The target was an elongation factor of the GreA/GreB family from Bacteroidia, possibly only one domain of it. Proteins of this family help stalled RNA polymerase resume transcription by stimulating cleavage of the transcript.

Target sequence: MKGNIKITELDYERLNSLISRAKTDSSIEFKNLDVLASEIKRATKVDSKKIEPEFVTMNSVVKVVTVGTNKPMTVKVVYPKDADFKKRHVSIFSPLGSALLGYKVGDTVSFEAPKGEIDIKIESIDYQPESSGDFSL

The site mixed greasy and basic side chains. Its strands offered T66, K71, P72, M73, V75, R88, V90, S91, F111, I118 and I120; its helices added F85, P95 and L96; its loops supplied S27, I28, E29, F93, S94, A113, P114 and K115. Every structure and every change in binding described here was computed, and nothing was measured.

The binder was an 82-residue minibinder with three helices.

Starting binder sequence: NIFMRIMNRYAFELLVILPDLEDDDLDEEEMEKIRKKMDNLFDDMLDEFVEDNDDDDDEDEQEFLQLKHDFYQLYLRKRRRQ

Predicted structure:
Amino acid sequence: MKGNIKITELDYERLNSLISRAKTDSSIEFKNLDVLASEIKRATKVDSKKIEPEFVTMNSVVKVVTVGTNKPMTVKVVYPKDADFKKRHVSIFSPLGSALLGYKVGDTVSFEAPKGEIDIKIESIDYQPESSGDFSL
Amino acid sequence: NIFMRIMNRYAFELLVILPDLEDDDLDEEEMEKIRKKMDNLFDDMLDEFVEDNDDDDDEDEQEFLQLKHDFYQLYLRKRRRQ
Repeated sequence: MKGNIKITELDYERLNSLISRAKTDSSIEFKNLDVLASEIKRATKVDSKKIEPEFVTMNSVVKVVTVGTNKPMTVKVVYPKDADFKKRHVSIFSPLGSALLGYKVGDTVSFEAPKGEIDIKIESIDYQPESSGDFSL
Repeated sequence: NIFMRIMNRYAFELLVILPDLEDDDLDEEEMEKIRKKMDNLFDDMLDEFVEDNDDDDDEDEQEFLQLKHDFYQLYLRKRRRQ
């Protein structure tokens, strides 16, 4: 079981609604949805105005470093409709996106990729909507 | 759709290639390594696409081919600047 994650009440509500609707979407495996649903259910929920700026929230722009290669990349964790690889926007339903939500700067997270398990370290959060005053996202 | 499922599964590997294509001052050997990475990645994705989809789903196939085309166009544009 993953460690303790922290998410906003707003992100929790939106993700629950999204997961319920996604059960009719053939592009998403139910087991991946169940894992995400369980993780956000266990998460510490906080008001959007109170979440610390070092936590990954929906629509955060996050710099990560791959453990082993030390290769950096920057991604934005988004809802599926906003996914766009040319812009480095990754869906919350991807293994990478779901692994990041609710963790903080300094954490190392793991996810399964086709070539095996990948470990990434959260190096910085370049933009968090909540700490920038954007509560409408 | 099967295309979006495969996209989500390969998201990390697709994202790793984009910085390589934006890097300046790559020599011919480095450019060829990027091409081989793209070749291997899209071959692996195609194999999974065929394995997960046993019939002719033209929309998913067209989206995959468009994604592949877009990546190779970025590579070719990078090569022309060199």

Helix 1 made most of the contacts. Its F12 lay against target M73, F111 and I118, and its L15 against F85, R88 and V90. D20 and E22 formed salt bridges with K71 and R88, while D70 on helix 3 paired with K86. Substitutions are written as old residue, position, new residue, and each step was judged against the running best, which at first was this design.

The first step combined E13→H on helix 1 with Q73→D on helix 3. The pair was evaluated for its effect on binding to the target, and the predicted call was favorable. E13 had made only slight contact with target P114 and K115, whereas H13 settled against K115. Position 73 had no steady contact before or after. The larger contact at 13 may have helped, but the two were not tested apart. Both were carried forward.

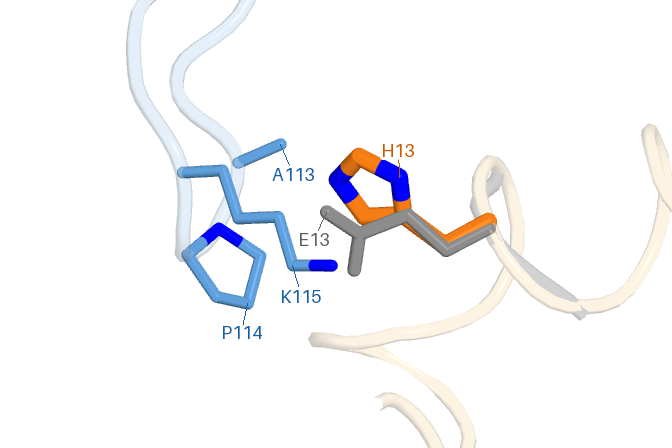
Close-up of E13→H, with the old side chain in gray, the new one in orange and the target's A113, P114 and K115 in blue. The close-ups each come from a single predicted structure, whose polar contacts are dashed; the description keeps to bonds found in a majority of the models.

The next step made R9→V and H13→S, both on helix 1. With them in place, the interaction with the target was predicted to be severely undermined. R9 had rested on target P114 and H13 on K115; the variant gave no trustworthy arrangement of the complex, so its contacts could not be read. Both new side chains are smaller, and probably could not cover the same surface. The running best stayed as it was.

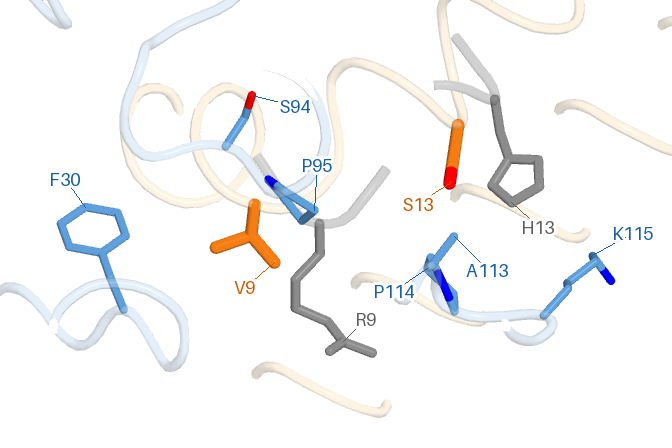
Close-up of R9→V and H13→S, with target residues F30, S94, P95, A113, P114 and K115.

Three helix 1 substitutions followed: R9→K, L15→F and L18→V. The variant's affinity for the target was estimated to be lower than that of the running best. K9 kept the contact with P114, and F15 reached further than L15 had, adding M73, V75 and L96 to F85, R88 and V90. V18 only grazed R88, and E22 lost its salt bridge with that same arginine. R5 gained one with E29. The contacts, richer in several places, do not settle why the trio was disfavored, and none of it was kept.

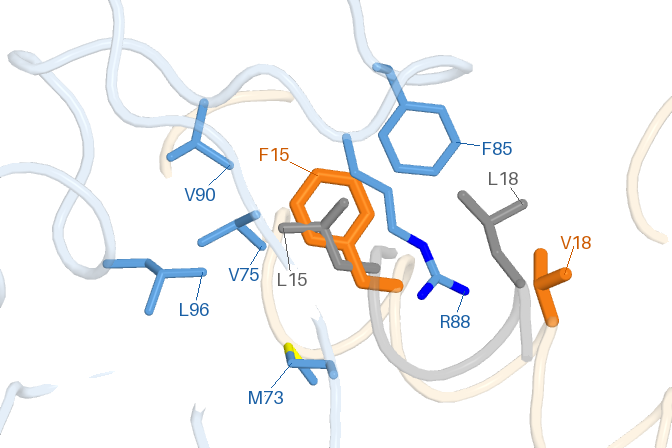
Close-up of L15→F and L18→V, with target residues M73, V75, F85, R88, V90 and L96.

M7→L, A11→I and L18→V came next, again all on helix 1. Applied to the running best, they were predicted to be binding-neutral. L7 lost M7's steady contact with F85, while I11 held F85 and added L96. V18 touched F85 and R88 only lightly, and L15 let go of V90. H13 gained A113, P114 and a side-chain hydrogen bond to the backbone of K115. Gains and losses may simply have offset one another. The running best was unchanged.

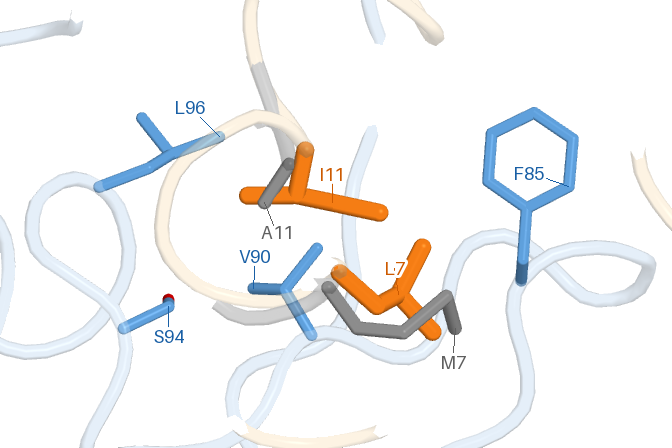
Close-up of M7→L and A11→I, with target residues F85, V90, S94 and L96.

The following step placed R5→Y, A11→I and P19→D on helix 1. The trio was evaluated for its effect on binding to the target, and the predicted call was favorable. R5 had lain against E29; Y5 covered I28, E29 and K31. I11 kept A11's contact with F85. P19 had barely met P72 and R88, but D19 formed a salt bridge with R88, a natural match of opposite charges that may have contributed. H13 also spread onto A113 and P114, and L15 exchanged V90 for M73. The gain belongs to the set, and all three were carried forward.

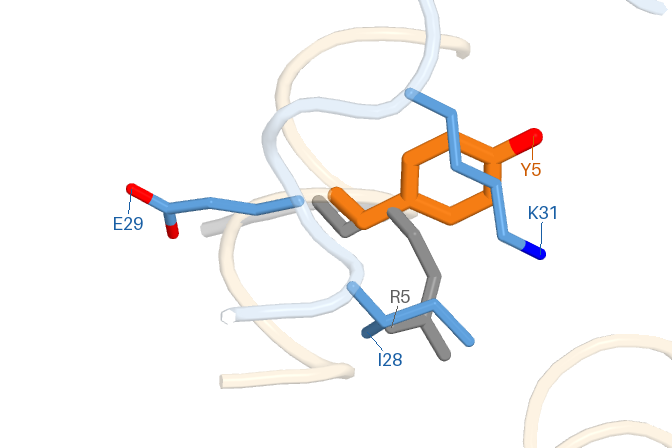
Close-up of R5→Y, with target residues I28, E29 and K31.

L18→Q on helix 1, D44→N on helix 2 and F71→Y on helix 3 were then combined. Once they were made, the interaction with the target was predicted to be badly undermined. In the running best, L18 lay on F85 and R88, D44 held a salt bridge with K115, and F71 lay on F85. The variant's modelled complex was too uncertain to show what replaced these. Polar glutamine is a poor stand-in for leucine against phenylalanine, and asparagine lacks the charge to pair with lysine, so either could have hurt. All three were dropped.

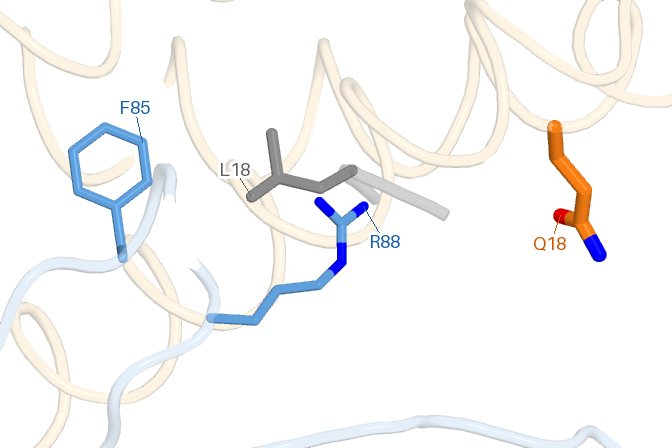
Close-up of L18→Q, laid onto the earlier design's pose, with target residues F85 and R88.

Another step changed K37→Y on helix 2 and L67→Y and D70→I on helix 3. The variant's affinity for the target was estimated to be close to that of the running best. Position 37 had no steady contact either way, and Y67 held F85 as L67 had. I70 gave up D70's salt bridge with K86 but lay on both F85 and K86, so nonpolar contact may have made up for the lost charge pair. M7 lost F85, and H13 gained a hydrogen bond to the backbone of K115. The substitutions were not adopted.

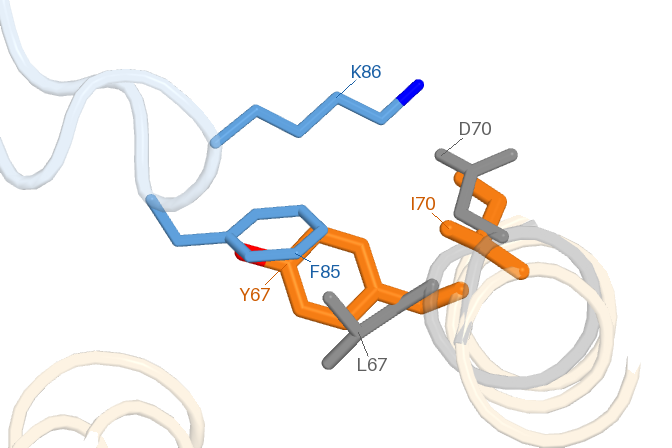
Close-up of L67→Y and D70→I, with target residues F85 and K86.

On helix 1, R9→K was paired with H13→D. Applied to the running best, the pair was predicted to be binding-neutral. K9 stayed on P114, as R9 had. H13 had covered A113, P114 and K115, and D13 retained only a light touch on P114. An acid near K115 at least brings no charge repulsion, which may have softened the loss, although no salt bridge appeared. The running best stood.

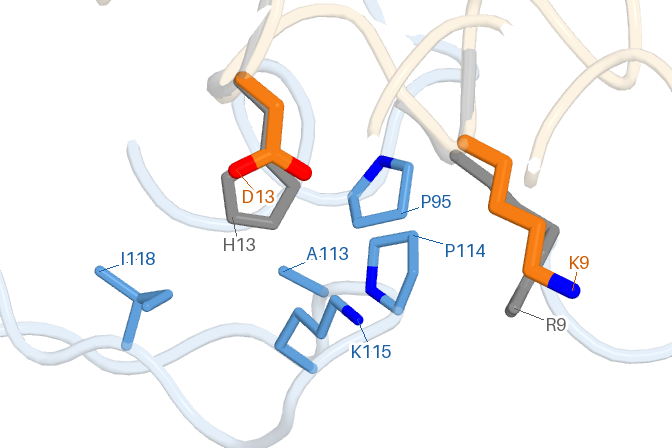
Close-up of R9→K and H13→D, with target residues P95, A113, P114, K115 and I118.

I2→T, Y5→F and D20→M, all on helix 1, made up the next step. They were evaluated together for their effect on binding to the target, and the predicted call was neutral. T2 lost I2's contact with I28, F5 kept E29 but not I28 or K31, and M20 lost D20's salt bridge with K71. H13 also came away from A113. That so many losses cost so little suggests that none of these contacts was decisive alone. Nothing was carried forward.

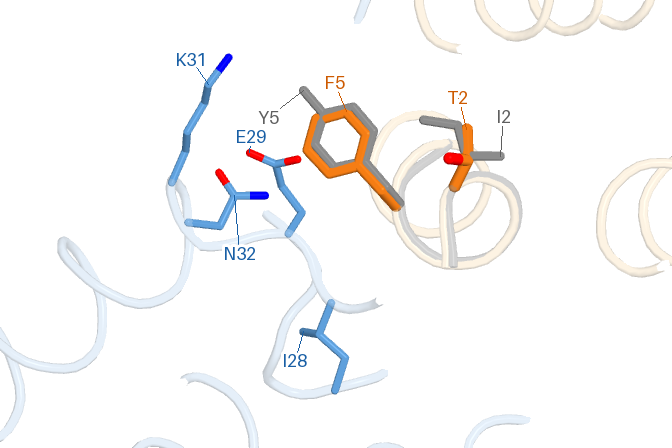
Close-up of I2→T and Y5→F, with target residues I28, E29, K31 and N32.

The step after that joined M7→Y, L18→A and D19→N on helix 1. With these made, the interaction with the target was predicted to be preserved as in the running best. Y7 held F85, and A18 kept F85 but lost R88. N19 gave up the salt bridge with R88, yet its backbone hydrogen-bonded to K71, its side chain hydrogen-bonded to the backbone of P72, and it lay against M73. These new contacts may have compensated for the lost charge pair. The running best did not change.

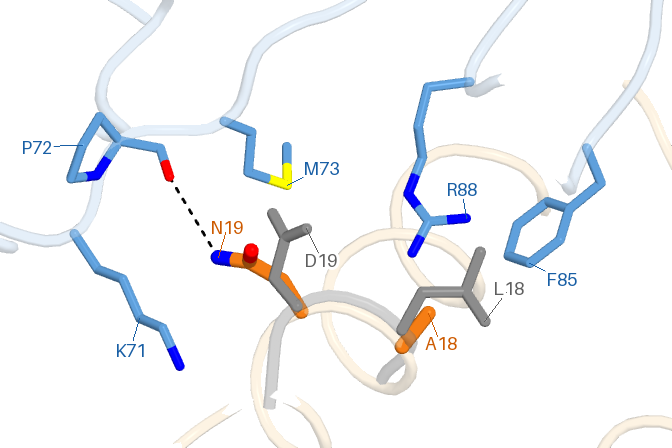
Close-up of L18→A and D19→N, with target residues K71, P72, M73, F85 and R88.

N8→D, V16→F and L18→I, also on helix 1, were tried together. The variant's affinity for the target was estimated to be lower than that of the running best. D8 stayed on S94 as N8 had, and F16 made fuller contact with K71 and M73, which V16 had only brushed. I18 kept F85 but lost R88, and Y5 came off E29. Those two losses may have mattered, but the contacts do not single out a cause. None was kept.

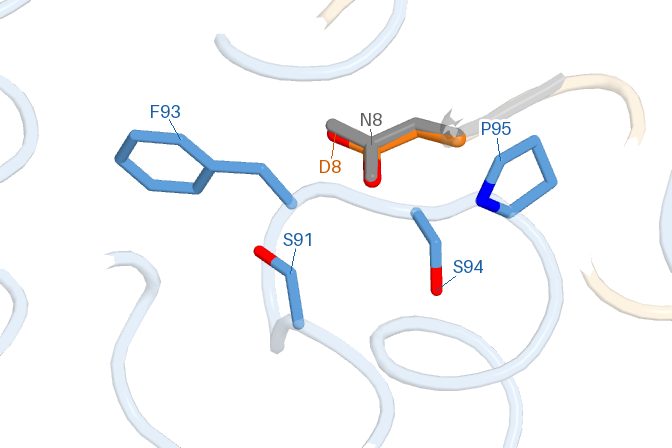
Close-up of N8→D, with target residues S91, F93, S94 and P95.

Y5→E, F12→Y and E22→K on helix 1 formed another set. Applied to the running best, it was predicted to be binding-neutral. E5 still met I28 and E29, but put like charge near E29; K22 likewise replaced a salt bridge with R88 by like charge. Y12 kept M73, F111 and I118, lost L96 and gained a hydrogen bond to T66. Tyrosine remains a large aromatic, which probably let it stand in for phenylalanine. The running best was retained.

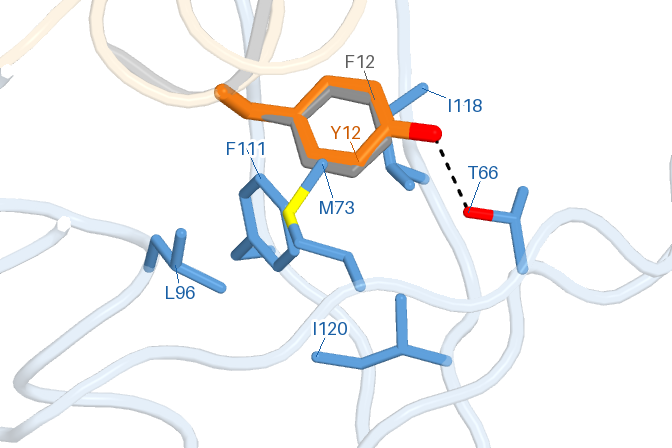
Close-up of F12→Y, with target residues T66, M73, L96, F111, I118 and I120.

Two helix 1 substitutions, N8→Y and L18→D, came next. The pair was evaluated for its effect on binding to the target, and the predicted call was strongly unfavorable. N8 had lain on S94, and L18 on F85 and R88, but the model could not place the variant reliably. A charged aspartate suits the nonpolar face of F85 badly, which may explain part of the damage even with R88 nearby. The larger tyrosine could also have contributed. Both were set aside.

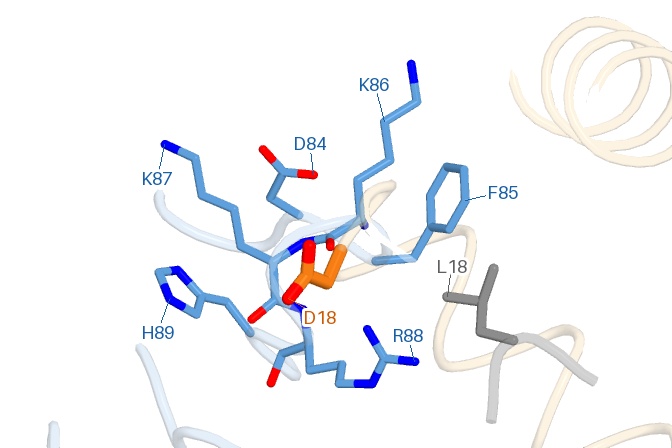
Close-up of L18→D, laid onto the earlier design's pose, with target residues D84, F85, K86, K87, R88 and H89.

R9→F and F12→L on helix 1 were joined by F71→I on helix 3. With all three in place, the interaction with the target was predicted to be undermined. F9 extended R9's contact with P114 to E112 and A113, and I71 held F85 as F71 had. L12 kept M73, F111 and I118 but lost L96, and H13 came off A113 and K115. Leucine is smaller than phenylalanine and not aromatic, so it may have filled this spot less well. The running best remained in place.

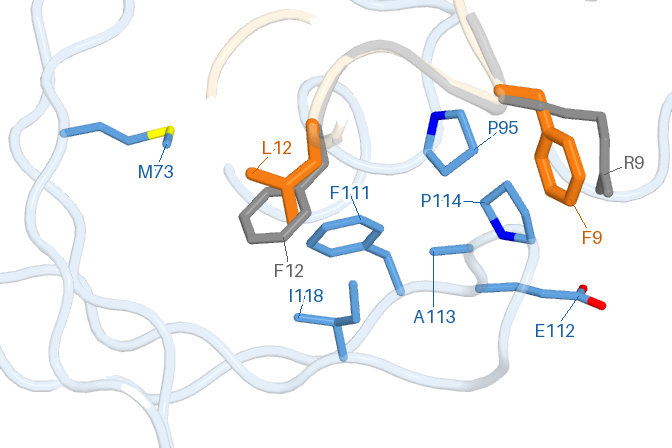
Close-up of R9→F and F12→L, with target residues M73, P95, F111, E112, A113, P114 and I118.

The next set was N1→W in the leading loop, H13→R on helix 1 and L67→A on helix 3. The variant's affinity for the target was estimated to be lower than that of the running best. W1 traded faint touches on S27 and E29 for one on D25. R13 lost H13's contacts with A113, P114 and K115 and put like charge near K115, a likely source of repulsion. A67 barely reached F85, which M7 and L18 also lost. None of the three was adopted.

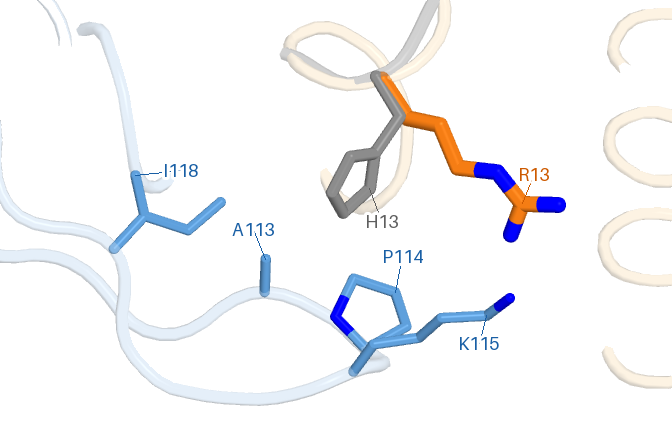
Close-up of H13→R, with target residues A113, P114, K115 and I118.

I2→R and Y5→R, on helix 1, were made together. Applied to the running best, the pair was predicted to be binding-neutral. R2 lost I2's contact with I28, while R5 kept E29 but not I28 or K31. Arginine's charge is opposite to that of E29, which may have offset some of the lost surface. The result also leaves doubt over how much Y5 had added when it entered with two other substitutions. The running best was left alone.

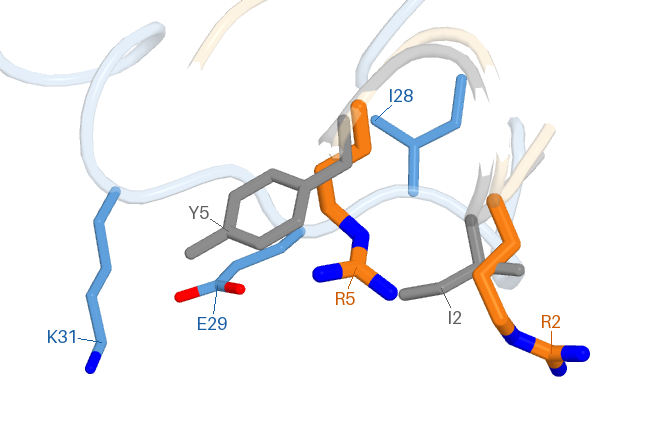
Close-up of I2→R and Y5→R, with target residues I28, E29 and K31.

N1→R in the loop, F12→D on helix 1 and K37→Y on helix 2 were combined. The set was evaluated for its effect on binding to the target, and the predicted call was strongly unfavorable. N1 had only grazed S27 and E29, and K37 had no steady contact. F12, by contrast, had lain on M73, L96, F111 and I118. No dependable complex emerged for the variant. Putting a charge among those greasy residues is the likeliest reason, though the set was not taken apart. It was discarded.

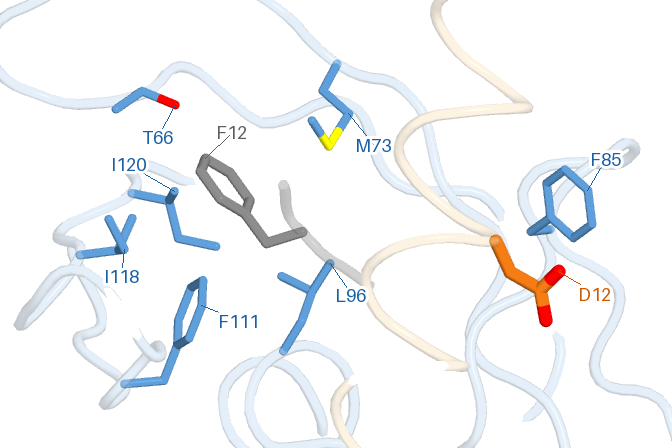
Close-up of F12→D, laid onto the earlier design's pose, with target residues T66, M73, F85, L96, F111, I118 and I120.

N1→S in the loop was then combined with L15→F and E22→K on helix 1. Once these were made, the interaction with the target was predicted to be strengthened. The backbone of S1 hydrogen-bonded to E29, where N1 had made only light contact. L15 had covered M73 and R88; F15 covered those plus V75, F85 and V90. K22 replaced a salt bridge with like charge near R88, and D70 lost K86. N40 gained a hydrogen bond to K115. The larger aromatic at 15 may have outweighed the losses, although L15→F had also belonged to a disfavored set in an earlier background. All three were carried forward.

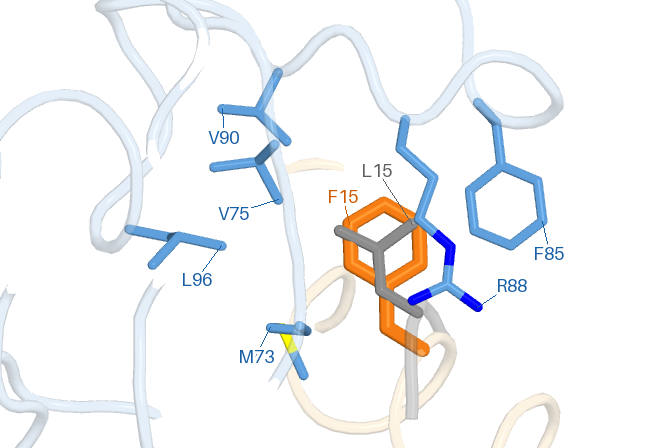
Close-up of L15→F, with target residues M73, V75, F85, R88, V90 and L96.

N8→D and F15→Q on helix 1 were tried with L67→V on helix 3. The variant's affinity for the target was estimated to be far lower than that of the running best. D8 kept S94, adding a hydrogen bond to it and contact with V90, and V67 still met F85. Q15 kept M73 and hydrogen-bonded to R88, but lost V75, F85 and V90. The binder also shifted on the target, and H13 lost A113 and its hydrogen bond to K115's backbone. Polar glutamine probably could not replace phenylalanine among these nonpolar residues. The running best stood.

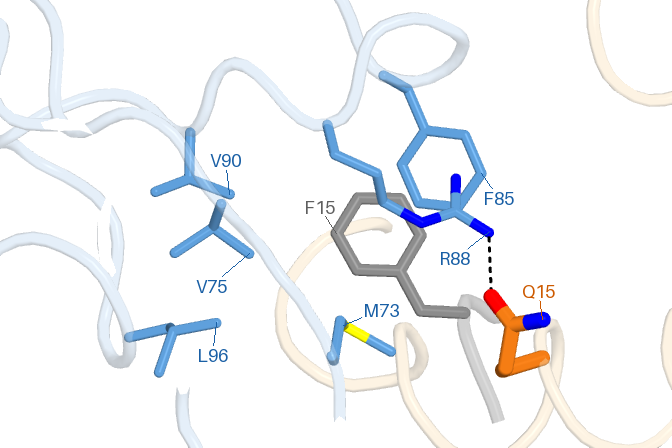
Close-up of F15→Q, with target residues M73, V75, F85, R88, V90 and L96.

The overall best was therefore the design carrying N1→S, R5→Y, A11→I, E13→H, L15→F, P19→D, E22→K and Q73→D, predicted to bind far better than the starting binder.

Final binder sequence: SIFMYIMNRYIFHLFVILDDLKDDDLDEEEMEKIRKKMDNLFDDMLDEFVEDNDDDDDEDEQEFLQLKHDFYDLYLRKRRRQ

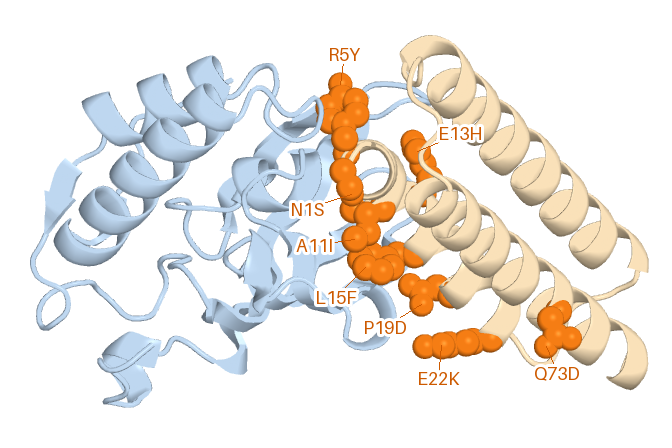
The whole final complex, with the target in pale blue, the binder in pale orange and the side chains that differ from the start as orange spheres.

Taken together, the predictions favor a binder whose first helix presents a nonpolar stripe to this target. Position 12 wants a large aromatic against M73, F111 and I118: tyrosine was tolerated, while the sets with leucine or aspartate lost ground. Position 15 favors phenylalanine over M73, V75, F85, R88 and V90, with the caution that its benefit was never isolated; glutamine there coincided with a large loss. Position 18 should stay nonpolar beside F85, since sets with glutamine or aspartate fared very badly, whereas alanine appeared in a neutral one. Isoleucine at 11 suits F85, V90 and L96, though its own share of the gain is unknown.

Around P114 and K115, the predictions favor histidine at 13 and a long basic side chain at 9. Arginine at 13 is best avoided because of K115, and small side chains at 9 and 13 together did poorly. D44 pairs with K115 and looks worth keeping, as do nonpolar or aromatic side chains at 67 and 71 facing F85, although size and shape seem to matter there too. Other charge pairs looked less critical: sets that removed the partners of K71, K86 or R88 were sometimes neutral, and one that lost E22's salt bridge was favorable. Position 5 accepted several side chains near E29. Because most substitutions were tested in groups, these remain leanings in the predictions, strongest where a polar or charged side chain replaced a buried-looking nonpolar one.